The surface this binder covers is mostly helical, with exposed nonpolar and aromatic side chains, several lysines and arginines, and a stretch of loop near the start of the chain. It belongs to a LysR-family transcriptional regulator from Francisella, and the sequence may represent just one domain.

Target sequence: MSQTFEKVVDKNVIEGTRYFISLVDLGSYTAVKNYYSVEISTVRNKLELLESYLGVKLTTPSRNKIDITDDGKKYYLSCNKARLYSQCLY

Starting binder sequence: MSEVEKELEKIANLAEKFLKEGDKEDFIFVVLLGGHKILALLTEKNGKSAGFELAEKFVKIALEIMKEEKSPEKIAKKIKEKIKKELGI

Backbone model:
Amino acid sequence: MSQTFEKVVDKNVIEGTRYFISLVDLGSYTAVKNYYSVEISTVRNKLELLESYLGVKLTTPSRNKIDITDDGKKYYLSCNKARLYSQCLY
Amino acid sequence: MSEVEKELEKIANLAEKFLKEGDKEDFIFVVLLGGHKILALLTEKNGKSAGFELAEKFVKIALEIMKEEKSPEKIAKKIKEKIKKELGI
């Protein structure tokens, strides 16, 4: 993996945001992989790119469920507010 | 050029690209993500939870510009100018 590319905003970091939102909404990596028709490793890798870019952890490992950090909850709310604002402007 | 200004330039360029491609949701997310990154570069106080409200403000600024401006190039330029003014840089 190239270390320099993990800190640059690009389409992969944007996809990581979509995967993160869906992970919160759907509640499992399996649901996200099925929704996007990708591998679980792709979901995990793009979430890691997002976390590296932002400099924060959004999730933590859990036995049966995704644990969302406090920063993750705040980021999730921020994303949904931004999407809501964009719907108002059309 | 500072790290903040360099990152803002990257954010503006990618935002312009997404607008040209018609990817409005990607455009919104790059402005939001970029806002978080810029706040993280400025201070620890604004780089985590405290920065979410300001990053949302950058999205609102971008959307207000889009009400009056249709050119992706001009939108990206105005976003960069307004964010620099908001941050005092």
């Amino acid at each position: 993996m190239s270390q320099t590319f993990e800190k640059v905003v690009d389409k992969n970091v944007i996809e990581g945001t979509r995967y993160f939102i869906s992970l919160v909404d759907l509640g499992s990596y399996t649901a996200v992989k099925n929704y996007y028709s990708v591998e679980i490793s792709t979901v995990r890798n793009k979430l890691e790119l997002l976390e590296s870019y932002l400099g924060v952890k959004l999730t933590t490992p859990s036995r049966n469920k995704i644990d969302i950090t406090d920063d993750g909850k705040k980021y999730y709310l921020s994303c949904n507010k931004a999407r809501l604002y964009s719907q108002c402007l059309y | 050029m500072s790290e903040v200004e360099k990152e803002l330039e990257k954010i503006a360029n990618l935002a312009e690209k997404f607008l040209k491609e018609g990817d409005k949701e990607d455009f919104i997310f790059v402005v939001l993500l970029g806002g978080h990154k810029i706040l993280a570069l400025l201070t620890e106080k604004n780089g985590k939870s405290a920065g979410f409200e300001l990053a949302e403000k950058f999205v609102k600024i971008a959307l207000e510009i889009m009400k009056e401006e249709k050119s992706p190039e001009k939108i990206a330029k105005k976003i960069k100018e307004k964010i620099k003014k908001e941050l005092g840089i």

The binder has 89 residues and meets the target with three helices. Helix 1 lies by target V9, D10 and I14, helix 2 reaches from target R18 and R83 across to Y53, and helix 3 follows the target from K74 to L89. All structures here are models, and every effect on binding is a prediction from scoring them, not a measurement. Each candidate adds edits to the template, the best design so far, which is initially the starting binder.

The first candidate, S49G+K60R, scores level with the template, which stays as it is. Both edits are in helix 3. Glycine gives up the serine's hydrogen bond and packing with target K74, while arginine rests on target Y85 as the lysine did. Binder E56 gains a hydrogen bond to target S78, so the lost bond may be either dispensable or compensated.

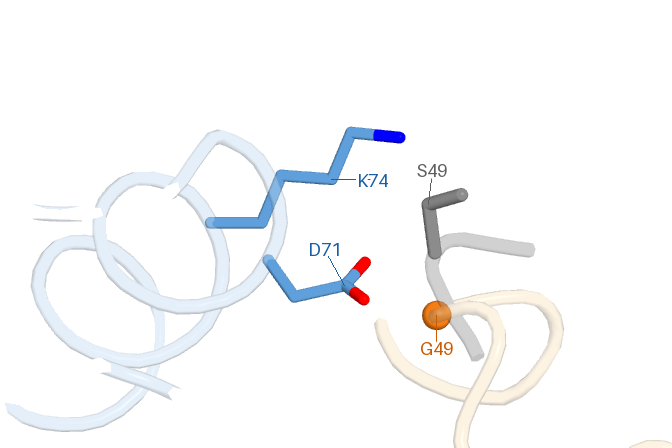
S49G near target D71 and K74, with the old side chain gray, the new one orange and target residues blue. Here and below, any dashes link polar atoms that lie close in one sampled model; only those that persist from model to model count as bonds in the text.

F18Y+K24Y+I28L is predicted to improve binding and becomes the template. In helix 1, the new tyrosine keeps the old ring's contact with target I14. In helix 2, where lysine only grazed target Y90, binder Y24 lies against target L89 and Y90 and makes a backbone hydrogen bond to the latter. Binder L28 retains target A82 and S86 and adds Y85. Fuller coverage of this patch plausibly helps, although no edit is tested alone.

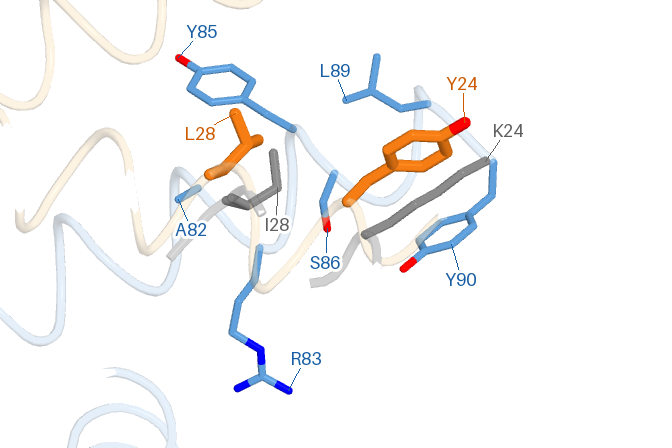
I28L and K24Y with target A82, Y85, S86, L89 and Y90.

L14Y+Y18W+D26F ranks far worse than the template. Binder Y14 still meets target V9 and D10, but the neighbouring tryptophan leaves target I14 and only brushes K11. On helix 2, phenylalanine touches target I14 and R18 but cannot replace the aspartate's salt bridge to that arginine. Larger rings seem a poor exchange for a charge pair and established packing.

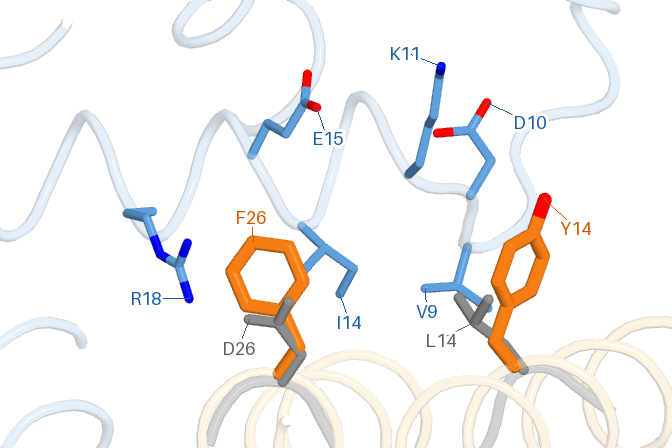
L14Y and D26F with target V9, D10, I14 and R18.

With E7L+E25R+K60L, binding is predicted to weaken sharply. In helix 1, binder E7 hydrogen-bonds to target Y53 and the backbone of V9, which a leucine side chain cannot do. In helix 2, E25R replaces a salt bridge to target R18 with two positive charges close together. Either change could be costly, and the closer contact of binder L60 with target Y85 does not rescue the candidate.

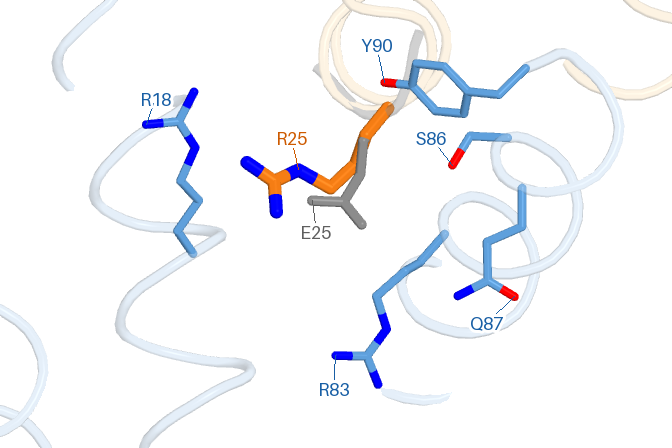
E25R with target R18, R83 and S86.

G22F+E56Y scores below the template. Binder F22, in the loop before helix 2, gains a backbone hydrogen bond to target Y90. On helix 3, tyrosine lies against target K81 and Y85 and hydrogen-bonds to Y85, but the glutamate's salt bridge to K81 and hydrogen bond to target S78 disappear. The cost may come from those polar contacts or from replacing a flexible loop glycine.

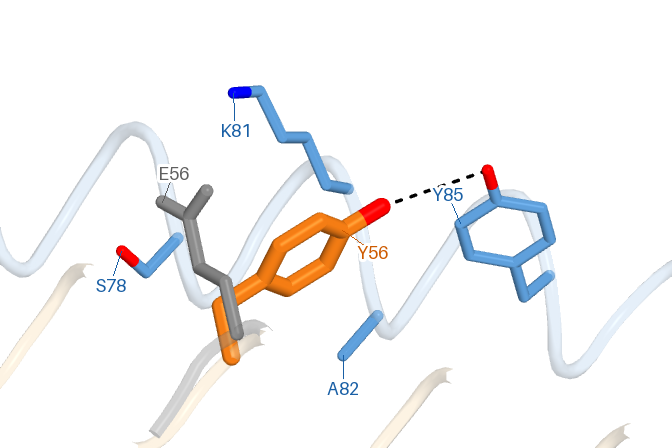
E56Y with target S78, K81, A82 and Y85.

E25D+D26E+F52A is predicted to impair binding. The swapped acids on helix 2 both keep their salt bridges to target R18, though binder D25 trades contact with target R83 for a hydrogen bond to S86. On helix 3, alanine removes the ring that covered target K74 and Y75. That lost packing is a likely cause, but the lengths of the acids may matter too.

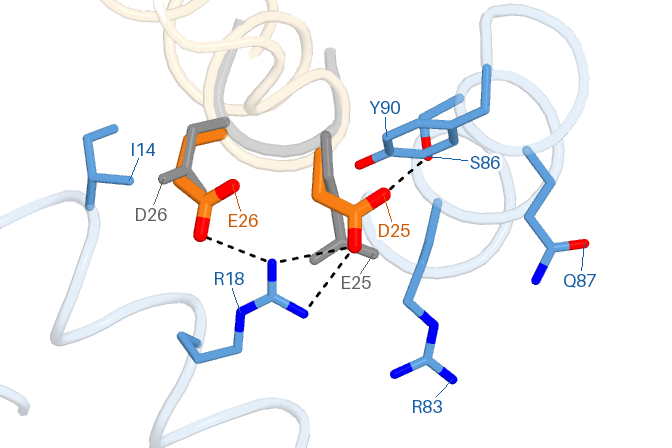
E25D and D26E with target I14, R18, R83 and S86.

K10A+H36Y ranks better, and both edits pass into the template. Alanine in helix 1 touches target V8 as the lysine did. Tyrosine in helix 2 keeps the histidine's packing against target L54 and its hydrogen bond to that residue's backbone. The contacts therefore do not explain the gain, though alanine's preference for helices or the larger ring could contribute.

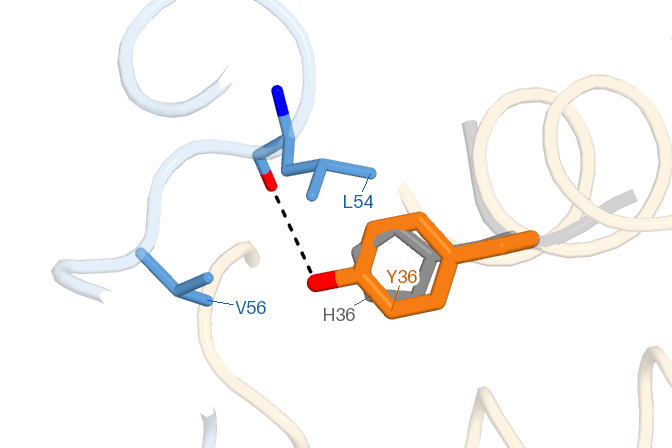
H36Y with target L54 and V56.

For Y24T+G34S, both in helix 2, the prediction is diminished binding. Threonine reaches target S86 and L89 but loses the packing and backbone hydrogen bond with Y90. Serine makes no lasting contact where glycine just reached target Y53. Binder Y36 also switches its hydrogen bond from the target's L54 backbone to S78. The result is consistent with a large ring being useful at binder position 24.

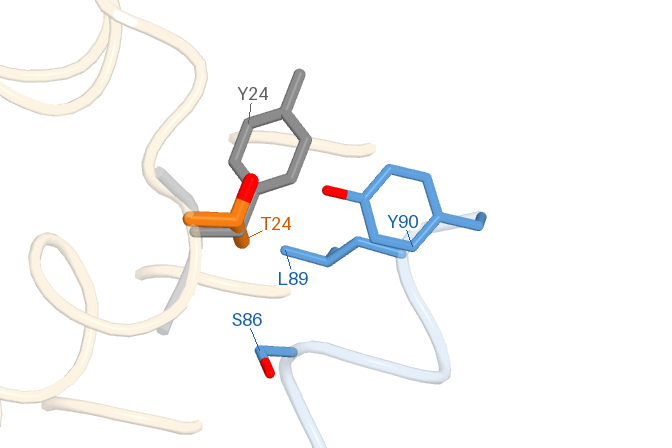
Y24T with target S86, L89 and Y90.

E7I+K37V scores far below the template. The original residues approach target Y53 from different helices, with binder E7 bonding to its side chain and binder K37 to its backbone. Isoleucine instead rests on target K7, also giving up the bond to the V9 backbone, and valine retains only packing against Y53. These nonpolar replacements probably remove hydrogen bonds that position this end of the binder.

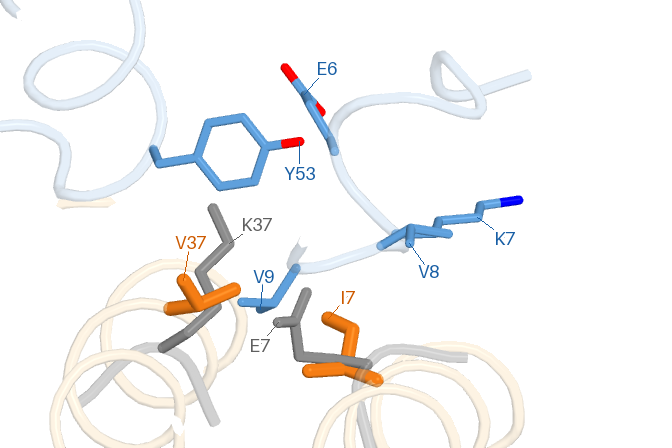
E7I and K37V with target K7, V8, V9 and Y53.

F52V+L63A ranks worse. Both edits shrink nonpolar side chains on helix 3. Phenylalanine spans target L54, K74 and Y75, whereas valine reaches only K74. Alanine keeps the leucine's contact with target Y85 but falls short of L89. Nonpolar character alone seems insufficient when a side chain cannot fill the space between the proteins.

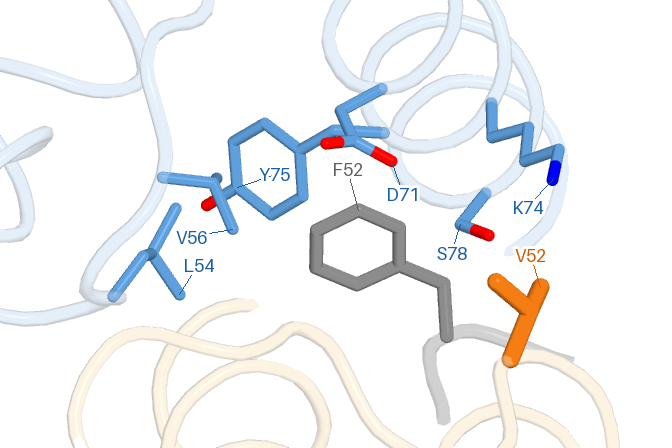
F52V with target L54, K74 and Y75.

K48I+F58M is predicted to strengthen binding, so this candidate becomes the template. Neither binder position 48, in the loop before helix 3, nor 58, within that helix, holds a steady contact with the target before or after. Elsewhere, binder L28 gains target L89 and binder V59 gains target A82, while binder L33 and F52 lose some packing. A small adjustment of the binder's fold is possible, but the contacts offer no clear explanation.

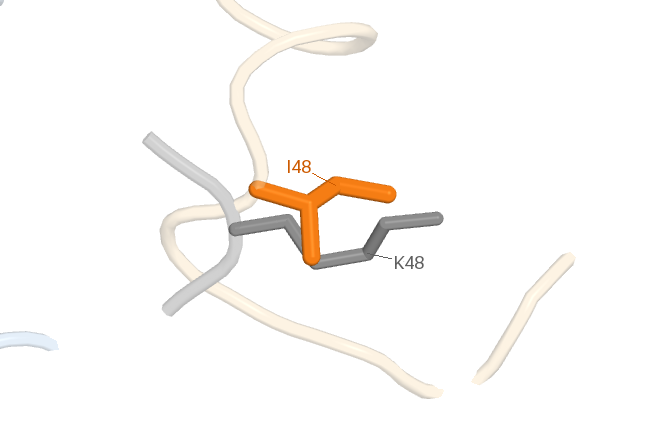
K48I, with no target residue near enough to be drawn.

I11W+F29L+F52L is predicted to diminish binding greatly. Binder F29, on helix 2, nestles among target I14, T17, R18, I21, C79, A82 and R83, and leucine there reaches only T17 and C79. Binder L52 loses target Y75, while tryptophan in helix 1 only skims target V9, as isoleucine did. Underfilling the pocket around binder F29 is the most apparent cause, though the edits cannot be separated.

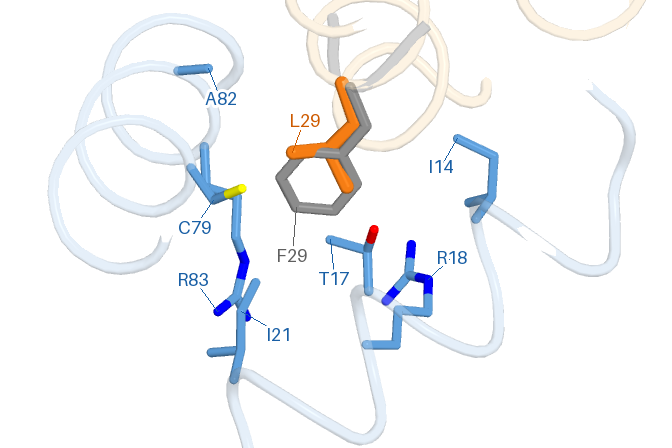
F29L with target I14, T17, R18, I21, C79, A82 and R83.

E3K+I11M+V30A scores below the template. Lysine in helix 1 removes a close approach between binder E3 and the similarly negative target E6, but finds no stable partner. Methionine remains at the fringe of target V9. On helix 2, alanine nearly loses target I14, and binder F29 loses that contact too. Looser packing around I14 may outweigh any relief from repulsion.

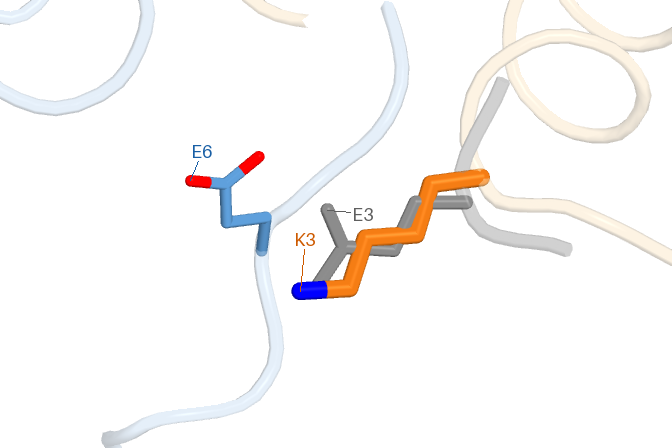
E3K with target E6.

With L14I+E25S, the design ranks worse. Isoleucine preserves the leucine's contacts with target V9 and D10, although its branched shape generally suits helices less well. Serine, short and neutral, gives up the glutamate's salt bridges to target R18 and R83. Leaving these arginines without that acid is the more evident loss.

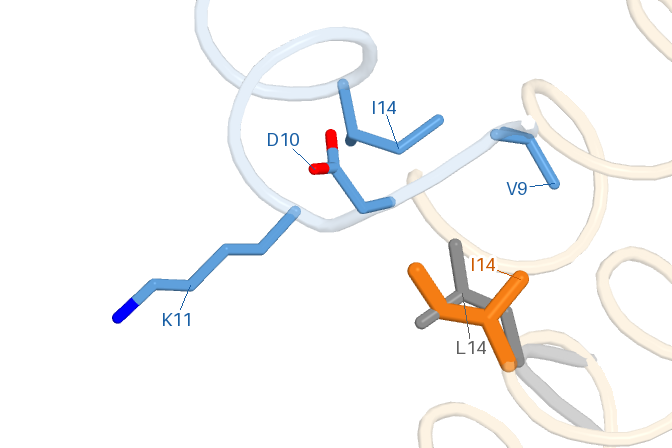
L14I with target V9, D10, K11 and I14.

L28T+N46W is predicted to weaken binding. On helix 2, threonine adds a hydrogen bond to the backbone of target A82 but no longer reaches Y85 or L89. In the following loop, tryptophan loses the asparagine's contact with target G55 and settles on nothing else. The new hydrogen bond apparently does not repay the lost packing.

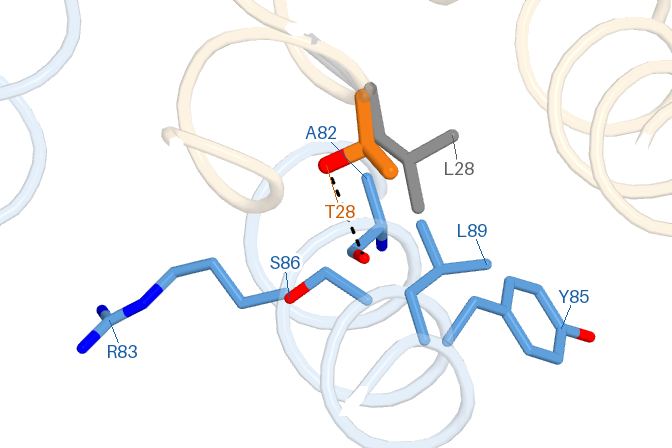
L28T with target A82, Y85, S86 and L89.

E25G+F27I+K37W, all on helix 2, ranks far worse. Glycine removes the salt bridges to target R18 and R83, and isoleucine loses a glancing contact with target L89. Tryptophan lies against target F5 and V8, abandoning the lysine's hold on Y53. The whole binder shifts, and its E7 loses the bond to the target's V9 backbone. Disrupting polar contacts at both ends of the helix may be what lets it move.

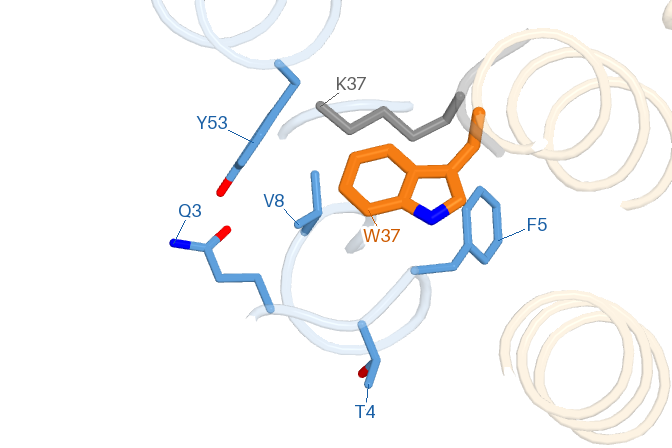
K37W with target F5, V8 and Y53.

Y24L+Y36L is predicted to impair binding. Binder L24 keeps target L89 but loses Y90, just as threonine did at this position. Binder L36 touches target Y75 in place of L54, and its side chain cannot hydrogen-bond to the L54 backbone. The tyrosines seem to offer reach and bonding that leucine does not reproduce.

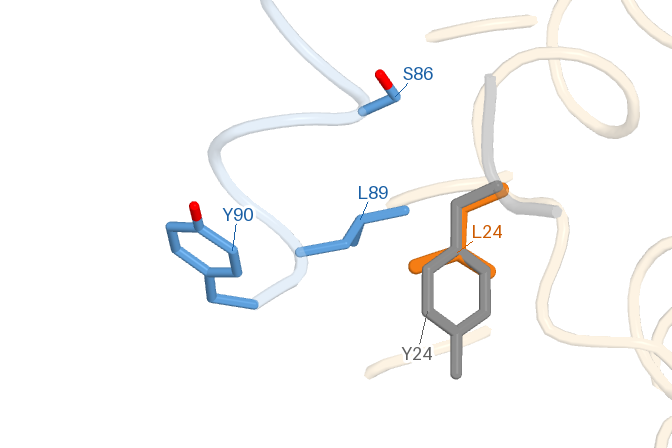
Y24L with target S86, L89 and Y90.

E25A+F27Y+L32G scores far below the template. The binder cannot be placed reliably on the target, so its new contacts are unknown. In the template, binder E25 pairs with target R18 and R83, binder F27 grazes target L89, and binder L32 covers target S78 and C79. Removing the charge and the leucine could undermine the interface, and glycine may also destabilize helix 2.

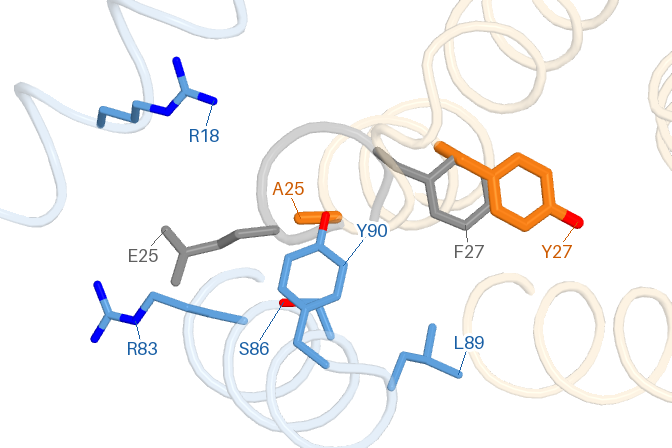
E25A and F27Y with target R18, R83, S86 and L89.

For D23V+L63D, binding is predicted to weaken greatly. Valine, in the loop before helix 2, loses only a faint contact with target Y90. On helix 3, aspartate stays beside target Y85 but gives up L89. Binder L28 also loses target L89, and binder Y24 loses its backbone bond to target Y90. A charge probably fits poorly in this nonpolar cluster, which would agree with the milder setback of the candidate carrying L63A, although the accompanying edits differ.

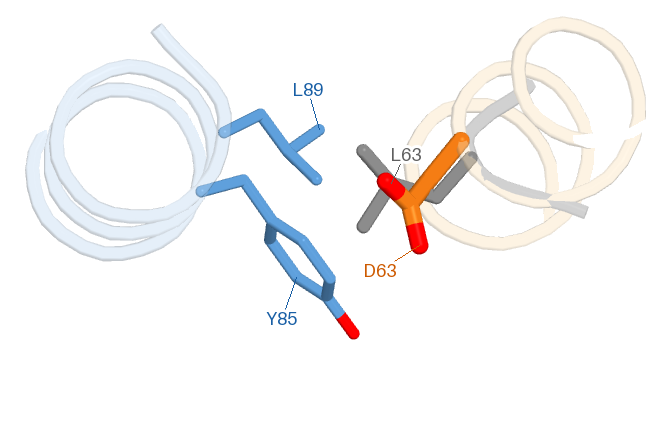
L63D with target Y85 and L89.

The best design overall is the template carrying K10A+F18Y+K24Y+I28L+H36Y+K48I+F58M. It ranks far better than the starting binder, and its interface is predicted with confidence.

Final binder sequence: MSEVEKELEAIANLAEKYLKEGDYEDFLFVVLLGGYKILALLTEKNGISAGFELAEKMVKIALEIMKEEKSPEKIAKKIKEKIKKELGI

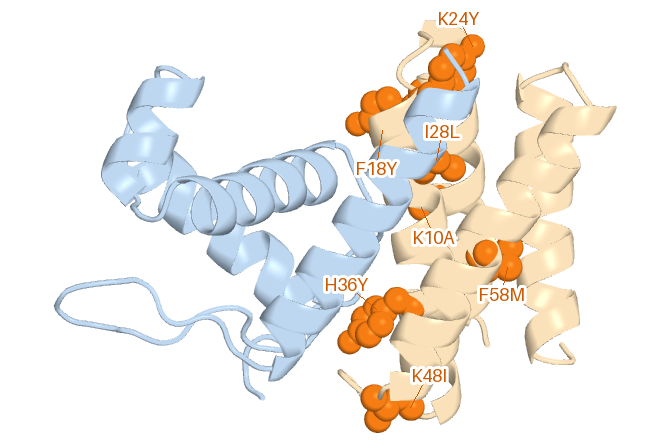
The whole final complex, with the target pale blue, the binder pale orange and side chains that differ from the start as orange spheres.

Because the edits come in groups, preferences at single positions remain inferences. At the centre, the predictions favor a well-filled nonpolar face on binder helix 2: phenylalanine at 29 for the pocket around target T17, I21 and C79, supported by leucines at 28 and 32 and valine at 30. Around it, they favor binder Y24 against target L89 and Y90, binder Y36 against target L54, binder F52 over target K74 and Y75, and binder L63 beside target Y85 and L89.

The predictions also favor specific polar partners. Acids at binder 25 and 26 pair with target R18, and E25 reaches R83 as well. Binder E56 suits target S78 and K81, while binder E7 and K37 supply hydrogen bonds around target Y53. The changes to avoid, on this evidence, are trading those polar partners for nonpolar bulk, removing or reversing the charge at binder 25, shrinking the side chains that fill the interface, and placing an acid at binder 63.